Mutating a minibinder against a bacterial DUF1854 protein

A proline sits in a loop of the target, with two serines on one side of it and a leucine and another serine on the other. The binding site runs from this loop across neighbouring strands to a helix near the start of the chain. The target is a bacterial DUF1854 domain-containing protein, possibly one domain of it, and the binder is a helical protein of 80 residues. All structures here are computer models, and every effect on binding is predicted from them rather than measured.

Target sequence: MPYNIEDELKMLDPKKVHFQKDKYNRIKMTIDGEIEYSEVRPVMSSPLSSPETYVSFYEIKDDKKDKEIGIIDDINKLDSESKKLIKEELKKEYFMPQIIRINSMNESHGVMKFDVETDKGRRIFETRYKEDIRKLIGGRIIIRDADGNRYEISDFRKLDQRSMNLIDTEI

Starting binder: PSDEEFEEGIDRAISEFLKRKGYDPNDKGETFLELLAEHPEDFRELKEEVVEELVKLGYDEYQTRAGFAKYVIEKIREKQ

Predicted complex (target, then binder):
């Protein structure tokens, strides 16, 4: 097999890649104007030290990361439309408020209302469906509000006793 | 966990694999070039073991794959 670092590491040329949103707000990726992925998601390598360098991209199928498409060594080398879109997507994914305390949770007419303290300040929001609260492995909980914002509890077992009691009672 | 702990975890997992397989863990740039050129199956095994070890420590699989690629690229570029 001929030696090729870029092929084995799936390095992408940022000048040959274009991103755009479709009418359903999915991010489409095109390579060389020929290869298309209908929905992709970026992943940072090191959110604090390398938020915009060595960013990998995954094809999304059934709302899950599936195929690794490749890695871009610096997203600032993308065309201006693509760069803006990917930076906005990374900000949304990695700047998710971390819930540190739950002040209240109340259910009324199928809507759960949250009043929480987060590392980004106090937030008051509503969920629309039970599926908007997702319990994950390791005590992790992801909550999506009616406006599409996402909030995270890293491990609900490490919250204060009142917050844990609210979670046990209501979800 | 911090970026520093994440990067140290990748470094440690790579070093332990290289030592176990008989590669020089101290000249990683040259070793990666050798693996990519002559032992690509060992390189792929290294990648998957690093991912597995970091996931056991609680790190995200996809972030780890990106961090592994970053580590390898940077070590190769330092040699050049």
């Amino acid at each position: 097999m001929p030696y090729n670092i870029e092929d084995e590491l799936k390095m992408l040329d940022p000048k040959k890649v274009h991103f755009q949103k479709d009418k359903y707000n999915r991010i489409k990726m095109t390579i060389d104007g020929e290869i298309e992925y209908s929905e992709v998601r970026p992943v940072m390598s090191s959110p604090l030290s390398s938020p915009e360098t060595y960013v990998s991209f995954y094809e999304i199928k059934d709302d899950k990361k599936d195929k690794e498409i490749g890695i871009i060594d610096d997203i600032n080398k993308l065309d201006s439309e693509s760069k803006k879109l990917i930076k906005e997507e990374l900000k949304k994914e990695y700047f998710m408020p971390q819930i540190i305390r739950i002040n209240s949770m109340n259910e009324s007419h199928g809507v759960m209302k949250f009043d929480v303290e987060t590392d980004k300040g106090r937030r008051i929001f509503e969920t629309r469906y039970k599926e908007d609260i997702r319990k994950l492995i390791g005590g992790r909980i992801i909550i999506r509000d009616a406006d599409g914002n996402r909030y995270e509890i890293s491990d609900f077992r490490k919250l204060d006793q009142r917050s844990m009691n609210l979670i046990d009672t209501e979800i | 966990p911090s970026d520093e702990e994440f990067e140290e975890g990748i470094d440690r997992a790579i070093s332990e694999f290289l030592k176990r397989k008989g590669y020089d863990p101290n000249d990683k740039g040259e070793t990666f070039l050798e693996l990519l050129a002559e032992h690509p199956e060992d390189f792929r095994e290294l990648k998957e073991e690093v991912v597995e070890e970091l996931v056991k420590l609680g790190y995200d699989e996809y972030q780890t794959r990106a961090g592994f690629a970053k580590y390898v690229i940077e070590k190769i570029r330092e040699k050049q």

That proline is the target's P47. At the outset, D3 in the binder's first helix hydrogen bonds to the loop just beyond it. The binder's second and third helices meet the target around I5, E8 and L9, while its fourth lies across the target's S45, Y54 and Y58. Each variant is compared with the parent sequence, meaning the best design so far.

G67T, in the binder's fourth helix, makes no difference to predicted binding. The glycine only grazes the target's S45, whereas threonine rests against that serine and hydrogen bonds to its backbone. The gain may be offset by the cost of burying a hydroxyl, which gives up bonds to water. The parent sequence keeps G67.

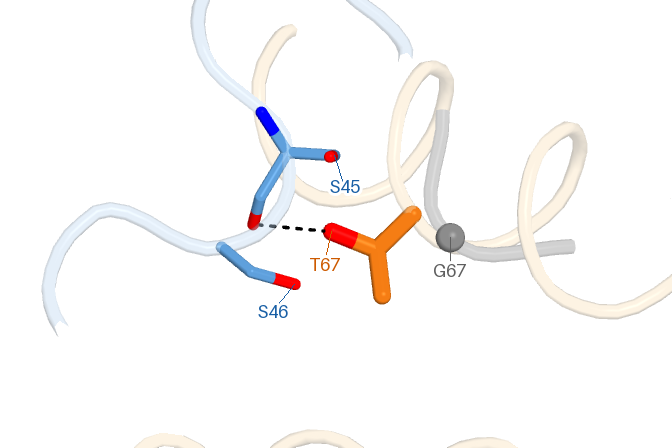
G67T beside the target's S45 and S46, with the old side chain in gray, the new one in orange and target residues in blue. Each close-up shows one of several predicted models, with close polar atoms joined by dashes; the text follows the consensus of the predictions, so the two can differ.

For the L33N variant, the modelled interface binds about as well as before. Leucine in the second helix leans on the target's I5, and the polar asparagine hardly reaches it. This hydrophobic contact therefore seems to contribute little. The mutation is not kept.

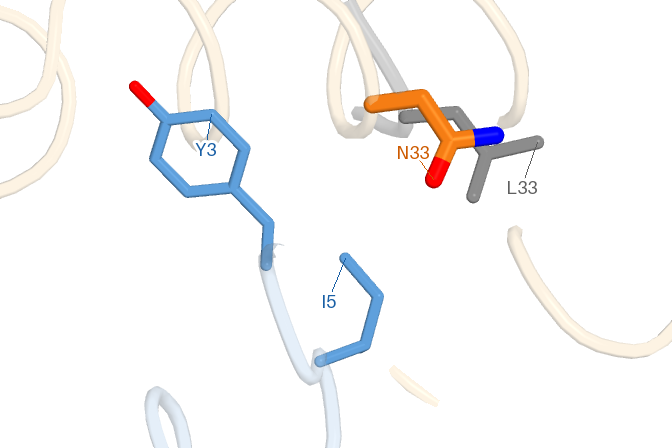
L33N with the target's Y3 and I5.

The form carrying Q63T and A69T is predicted to perform better than the parent sequence. Both positions lie in the fourth helix. Q63 rests on the target's P47, while the shorter T63 lightly brushes V43, M44, S45, P47 and Y94 of the target. A69 scarcely reaches the target's I71, but T69 fits against it, plausibly through its branched side chain. Elsewhere, the binder's K47 gains a salt bridge to the target's E68, and the binder's L33, I73 and I76 lose packing against the target's first helix. The binder seems to settle differently, and neither threonine can be credited alone. This variant becomes the parent sequence.

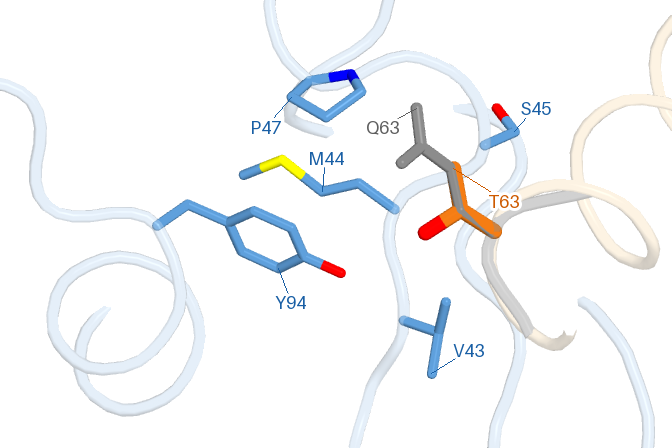
Q63T with the target's V43, M44, S45, P47 and Y94, the old binder superposed on the new pose.

Together, K70L, E74V and R77N are very harmful to predicted binding. All three fourth-helix residues originally meet the target's Y54. Leucine at 70 still contacts the target's S45 and Y54 but loses the lysine's hydrogen bond to S50. Valine at 74 has no lasting contact. Asparagine at 77 is much shorter than arginine and uncharged, and both the hydrogen bond to the target's Y54 and the salt bridge to its D73 disappear. The binder's F6 gains contact with the target's P47, but this apparently cannot make up for the lost polar network. The parent sequence stands.

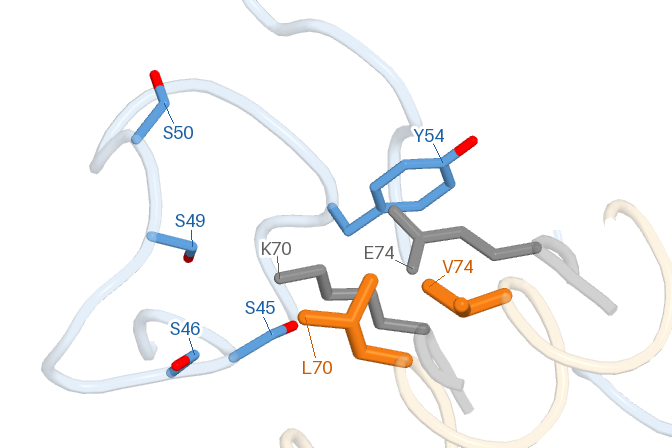
K70L and E74V with the target's S45, S46, S49, S50 and Y54.

The variant with L36F and R77H is expected to be a much weaker binder than the parent sequence. In the second helix, F36 covers the same target residues as the leucine: I5, E8 and L9. H77, however, makes no stable contact, so the bonds to the target's Y54 and D73 are lost again. The binder's E74 also leaves that tyrosine, although its I73 regains the target's L9. Two large setbacks now share the loss of R77, which suggests that its reach and charge matter, though neither variant isolates it. Both mutations are dropped.

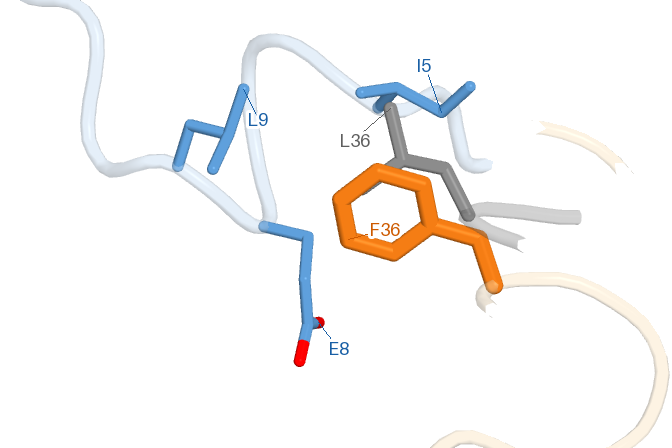
L36F against the target's I5, E8 and L9.

R65H makes the binder worse at engaging the target, according to the prediction. Arginine and histidine at this fourth-helix position both just skim the target's Y58. Farther away, the binder's F43 loses contact with the target's E8. The local contacts do not explain the result, and R65 stays.

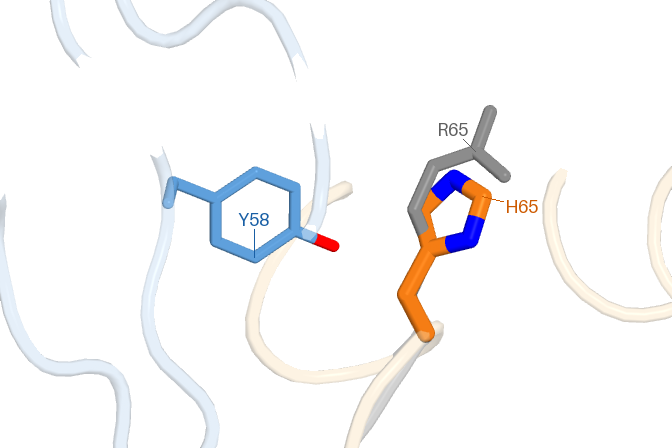
R65H near the target's Y58, the old binder superposed on the new pose.

With P1M, T64A and K79A, the interface is computed to bind better. Methionine at the start of the chain lightly touches the target's L48, where proline has no steady contact. Positions 64 and 79, in the fourth helix, make no lasting target contact before or after. Most of the change is indirect: the binder's F6 and Y59 close onto the target's P47, and its L33 returns to the target's I5. Meanwhile, the binder's F43 leaves the target's E8, and its K70 loses the hydrogen bond to the target's S50. Alanine favors helices and might help seat the binder, but the three effects cannot be separated. All three mutations enter the parent sequence.

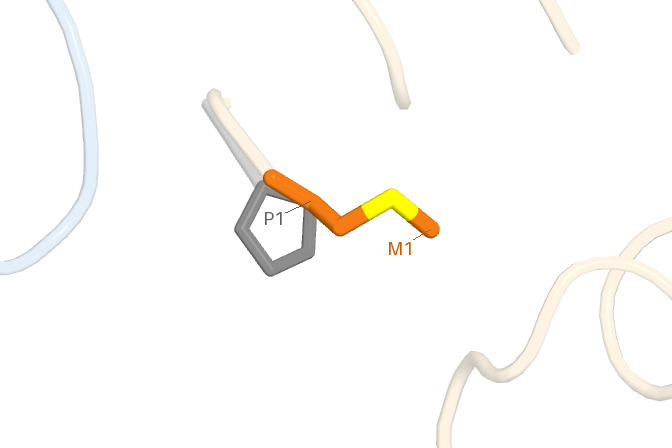
P1M, the old binder superposed on the new pose, with no target residue near enough to draw.

The D3R form is predicted to perform worse than the parent sequence. The aspartate lies against the target's L48 and hydrogen bonds to the backbone of L48 and S49, as well as to the S49 side chain. Arginine only grazes this loop, and the binder's L33 and T63 lose their packing on the target's I5 and P47, respectively. A short carboxylate can accept hydrogen bonds from backbone amides and a serine hydroxyl, whereas the long arginine side chain is a donor. That mismatch probably explains the decline, and D3 is retained.

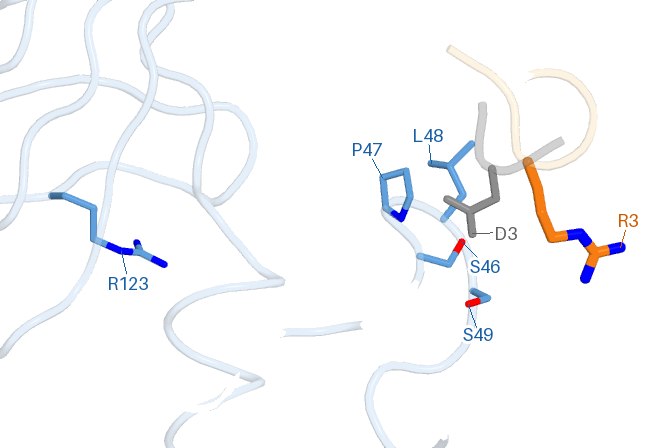
D3R with the target's S46, P47, L48, S49 and R123.

The combination of S2A, R44F and A66V harms predicted binding. Near the start of the chain, A2 sits more closely against the target's L48 than serine does. In the fourth helix, V66 extends the alanine's contact with the target's S45 to include V43, M44 and S56. In the third helix, however, F44 gives up the arginine's salt bridge to the target's E8 and finds no partner. Losing that charge pair may outweigh the added packing, or valine may crowd a space better suited to alanine. None of these mutations is carried forward.

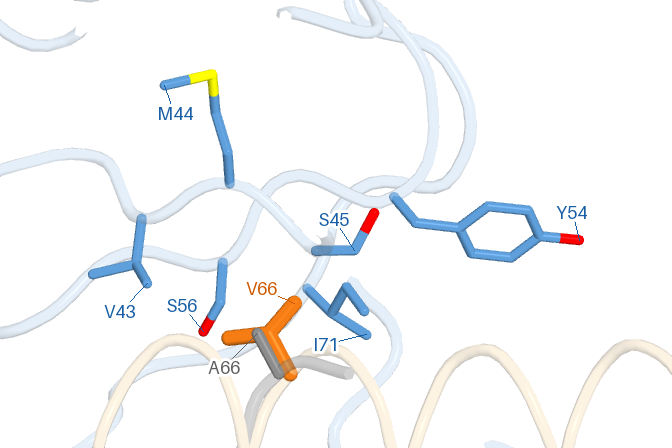
A66V among the target's V43, M44, S45, Y54, S56 and I71.

Set against the parent sequence, the variant with F6I, R44K and V72T is a far weaker predicted binder. The F6 ring in the first helix covers the target's S46 and P47, but isoleucine holds neither. K44 keeps the positive charge yet fails to keep the salt bridge to the target's E8. T72, in the fourth helix, still meets the target's L9, though with a more polar surface than valine. The binder's D3 and K70 pick up contacts with the target's S46, while its Y59 and T63 lose packing on the same loop. Aromatic rings stack well on proline, so losing F6 is a plausible contributor. The parent sequence is unchanged.

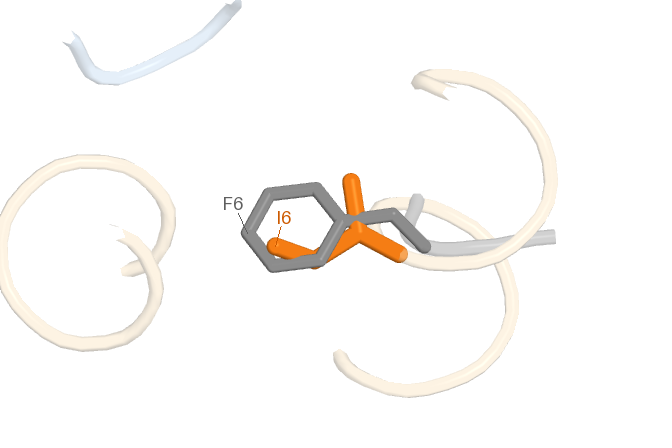
F6I, the old binder superposed on the new pose, with no target residue near enough to draw.

F6V, K47E and E74R together make predicted binding far worse. The variant has no reliable modelled placement, so only the old contacts offer clues. Valine removes the ring that lies on the target's P47. Glutamate at the binder's position 47, in the third helix, replaces the partner of the target's E68 with a like charge. Arginine at 74 replaces a residue that rests on the target's Y54. Any of these could contribute, and all are discarded.

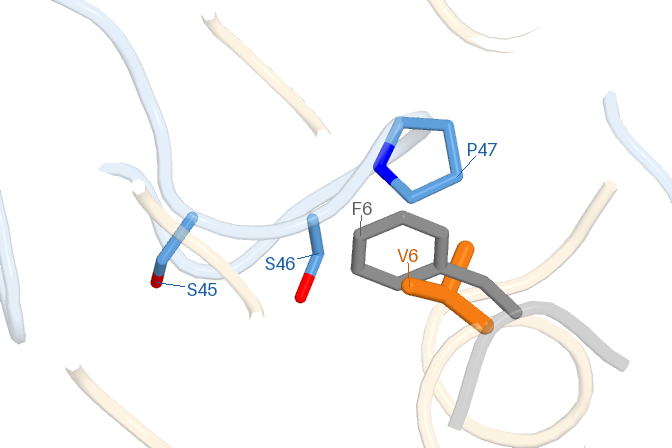
F6V with the target's S45, S46 and P47, the variant superposed on the earlier design's pose.

For the variant with M1W, F6T and V72W, the computed interface is also far worse, and its position on the target is uncertain. Threonine removes the F6 ring from the target's loop. Bulky tryptophans replace a methionine that brushes the target's L48 and a valine that fits against its L9, where crowding is possible. Every variant lacking F6 so far fares very poorly, but each has other mutations too. The parent sequence is kept.

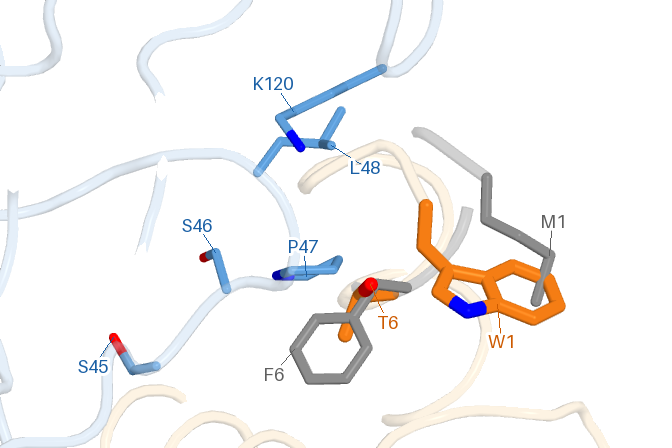
M1W and F6T with the target's S45, S46, P47, L48 and K120, the variant superposed on the earlier design's pose.

The P40V form is predicted to outperform the parent sequence. Proline in the third helix makes only a glancing contact with the target's E8, while valine nestles against both Y3 and E8. The binder's F43 gains the target's I5 and E8, and its T69 gains the target's L9. In exchange, the binder's L33 and L36 lose the target's I5 and L9, respectively. The branched hydrophobic side chain seems to fill this corner better, and removing proline may also let the helix adjust. P40V joins the parent sequence.

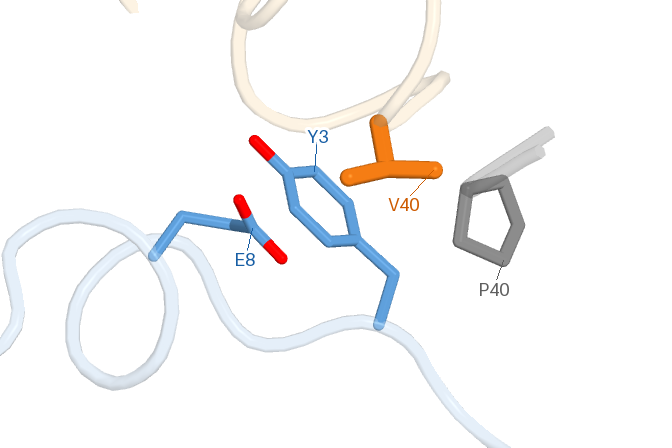
P40V against the target's Y3 and E8.

E38P is detrimental to modelled binding. The glutamate in the second helix only brushes the target's Y3, and proline makes no steady contact. The larger changes are nearby: the binder's L36 loses its backbone hydrogen bond to the target's Y3 and its packing against I5, and the binder's F43 leaves the target's L9. Extra contact between the binder's R44 and the target's E8 does not compensate. Proline lacks an amide hydrogen and restricts the backbone, so it probably distorts this helix. E38 stays.

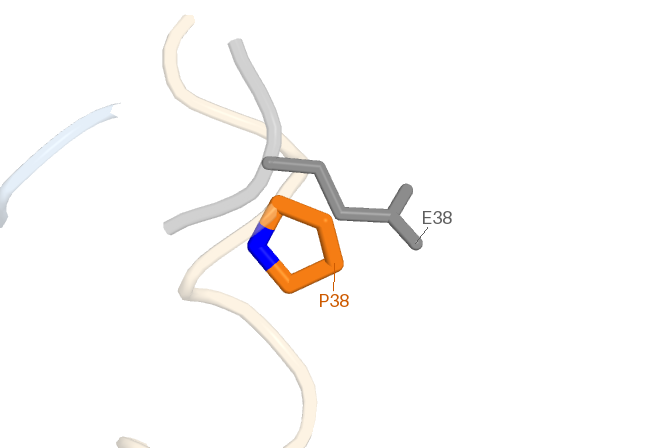
E38P, with no target residue near enough to draw.

The E4Y variant is predicted to be roughly equivalent to the parent sequence as a binder. Neither side chain at this first-helix position holds a contact with the target. The neighbouring D3 gains a hydrogen bond to the target's S46, without evident benefit. E4 is kept.

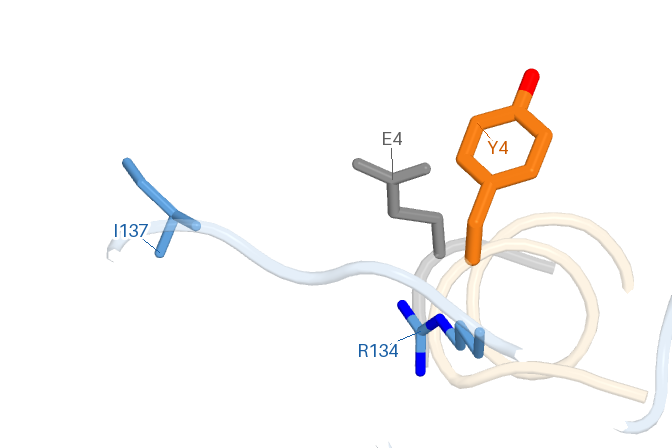
E4Y with the target's R134 and I137.

The best design overall carries P1M, P40V, Q63T, T64A, A69T and K79A. It is predicted to bind far better than the starting binder, and its interface is modelled with confidence.

Final binder: MSDEEFEEGIDRAISEFLKRKGYDPNDKGETFLELLAEHVEDFRELKEEVVEELVKLGYDEYTARAGFTKYVIEKIREAQ

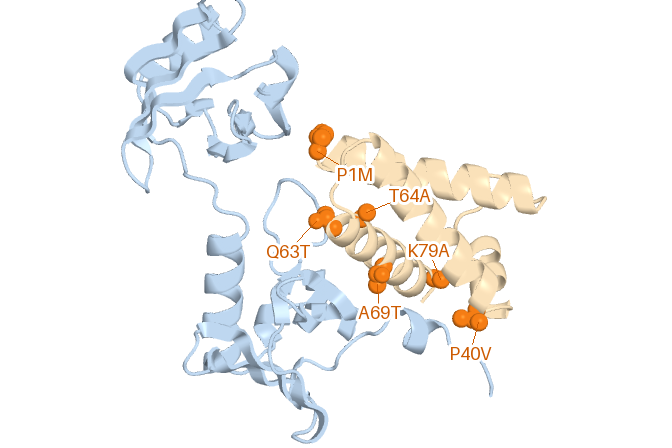
The final complex, with the target in pale blue, the binder in pale orange and the side chains that differ from the start as orange spheres.

At the target's P47 loop, the predictions favor a short hydrogen-bond acceptor at binder position 3, with the aromatic F6 and Y59 against the proline. At the target's Y3, I5, E8 and L9, they favor hydrophobic cover from the binder's L36, V40, F43, V72 and I73. Along the fourth helix, the binder's Y62 lies against the target's V43 and Y58, while the compact T63, A66 and T69 fit against the loop and I71.

The favored designs also keep long, charged side chains. The binder's K70, E74 and R77 surround the target's Y54, and its R44, K47 and R77 pair with the target's E8, E68 and D73, respectively. The binder's E5 also pairs with the target's R134 in the final model, though it is never mutated. Single mutations argue against arginine at binder position 3, proline at 38 and histidine at 65. Combined mutations suggest, less directly, that replacing F6, R44 or R77 is costly. Binder positions 4, 33 and 67 tolerate the substitutions tried, with no predicted gain.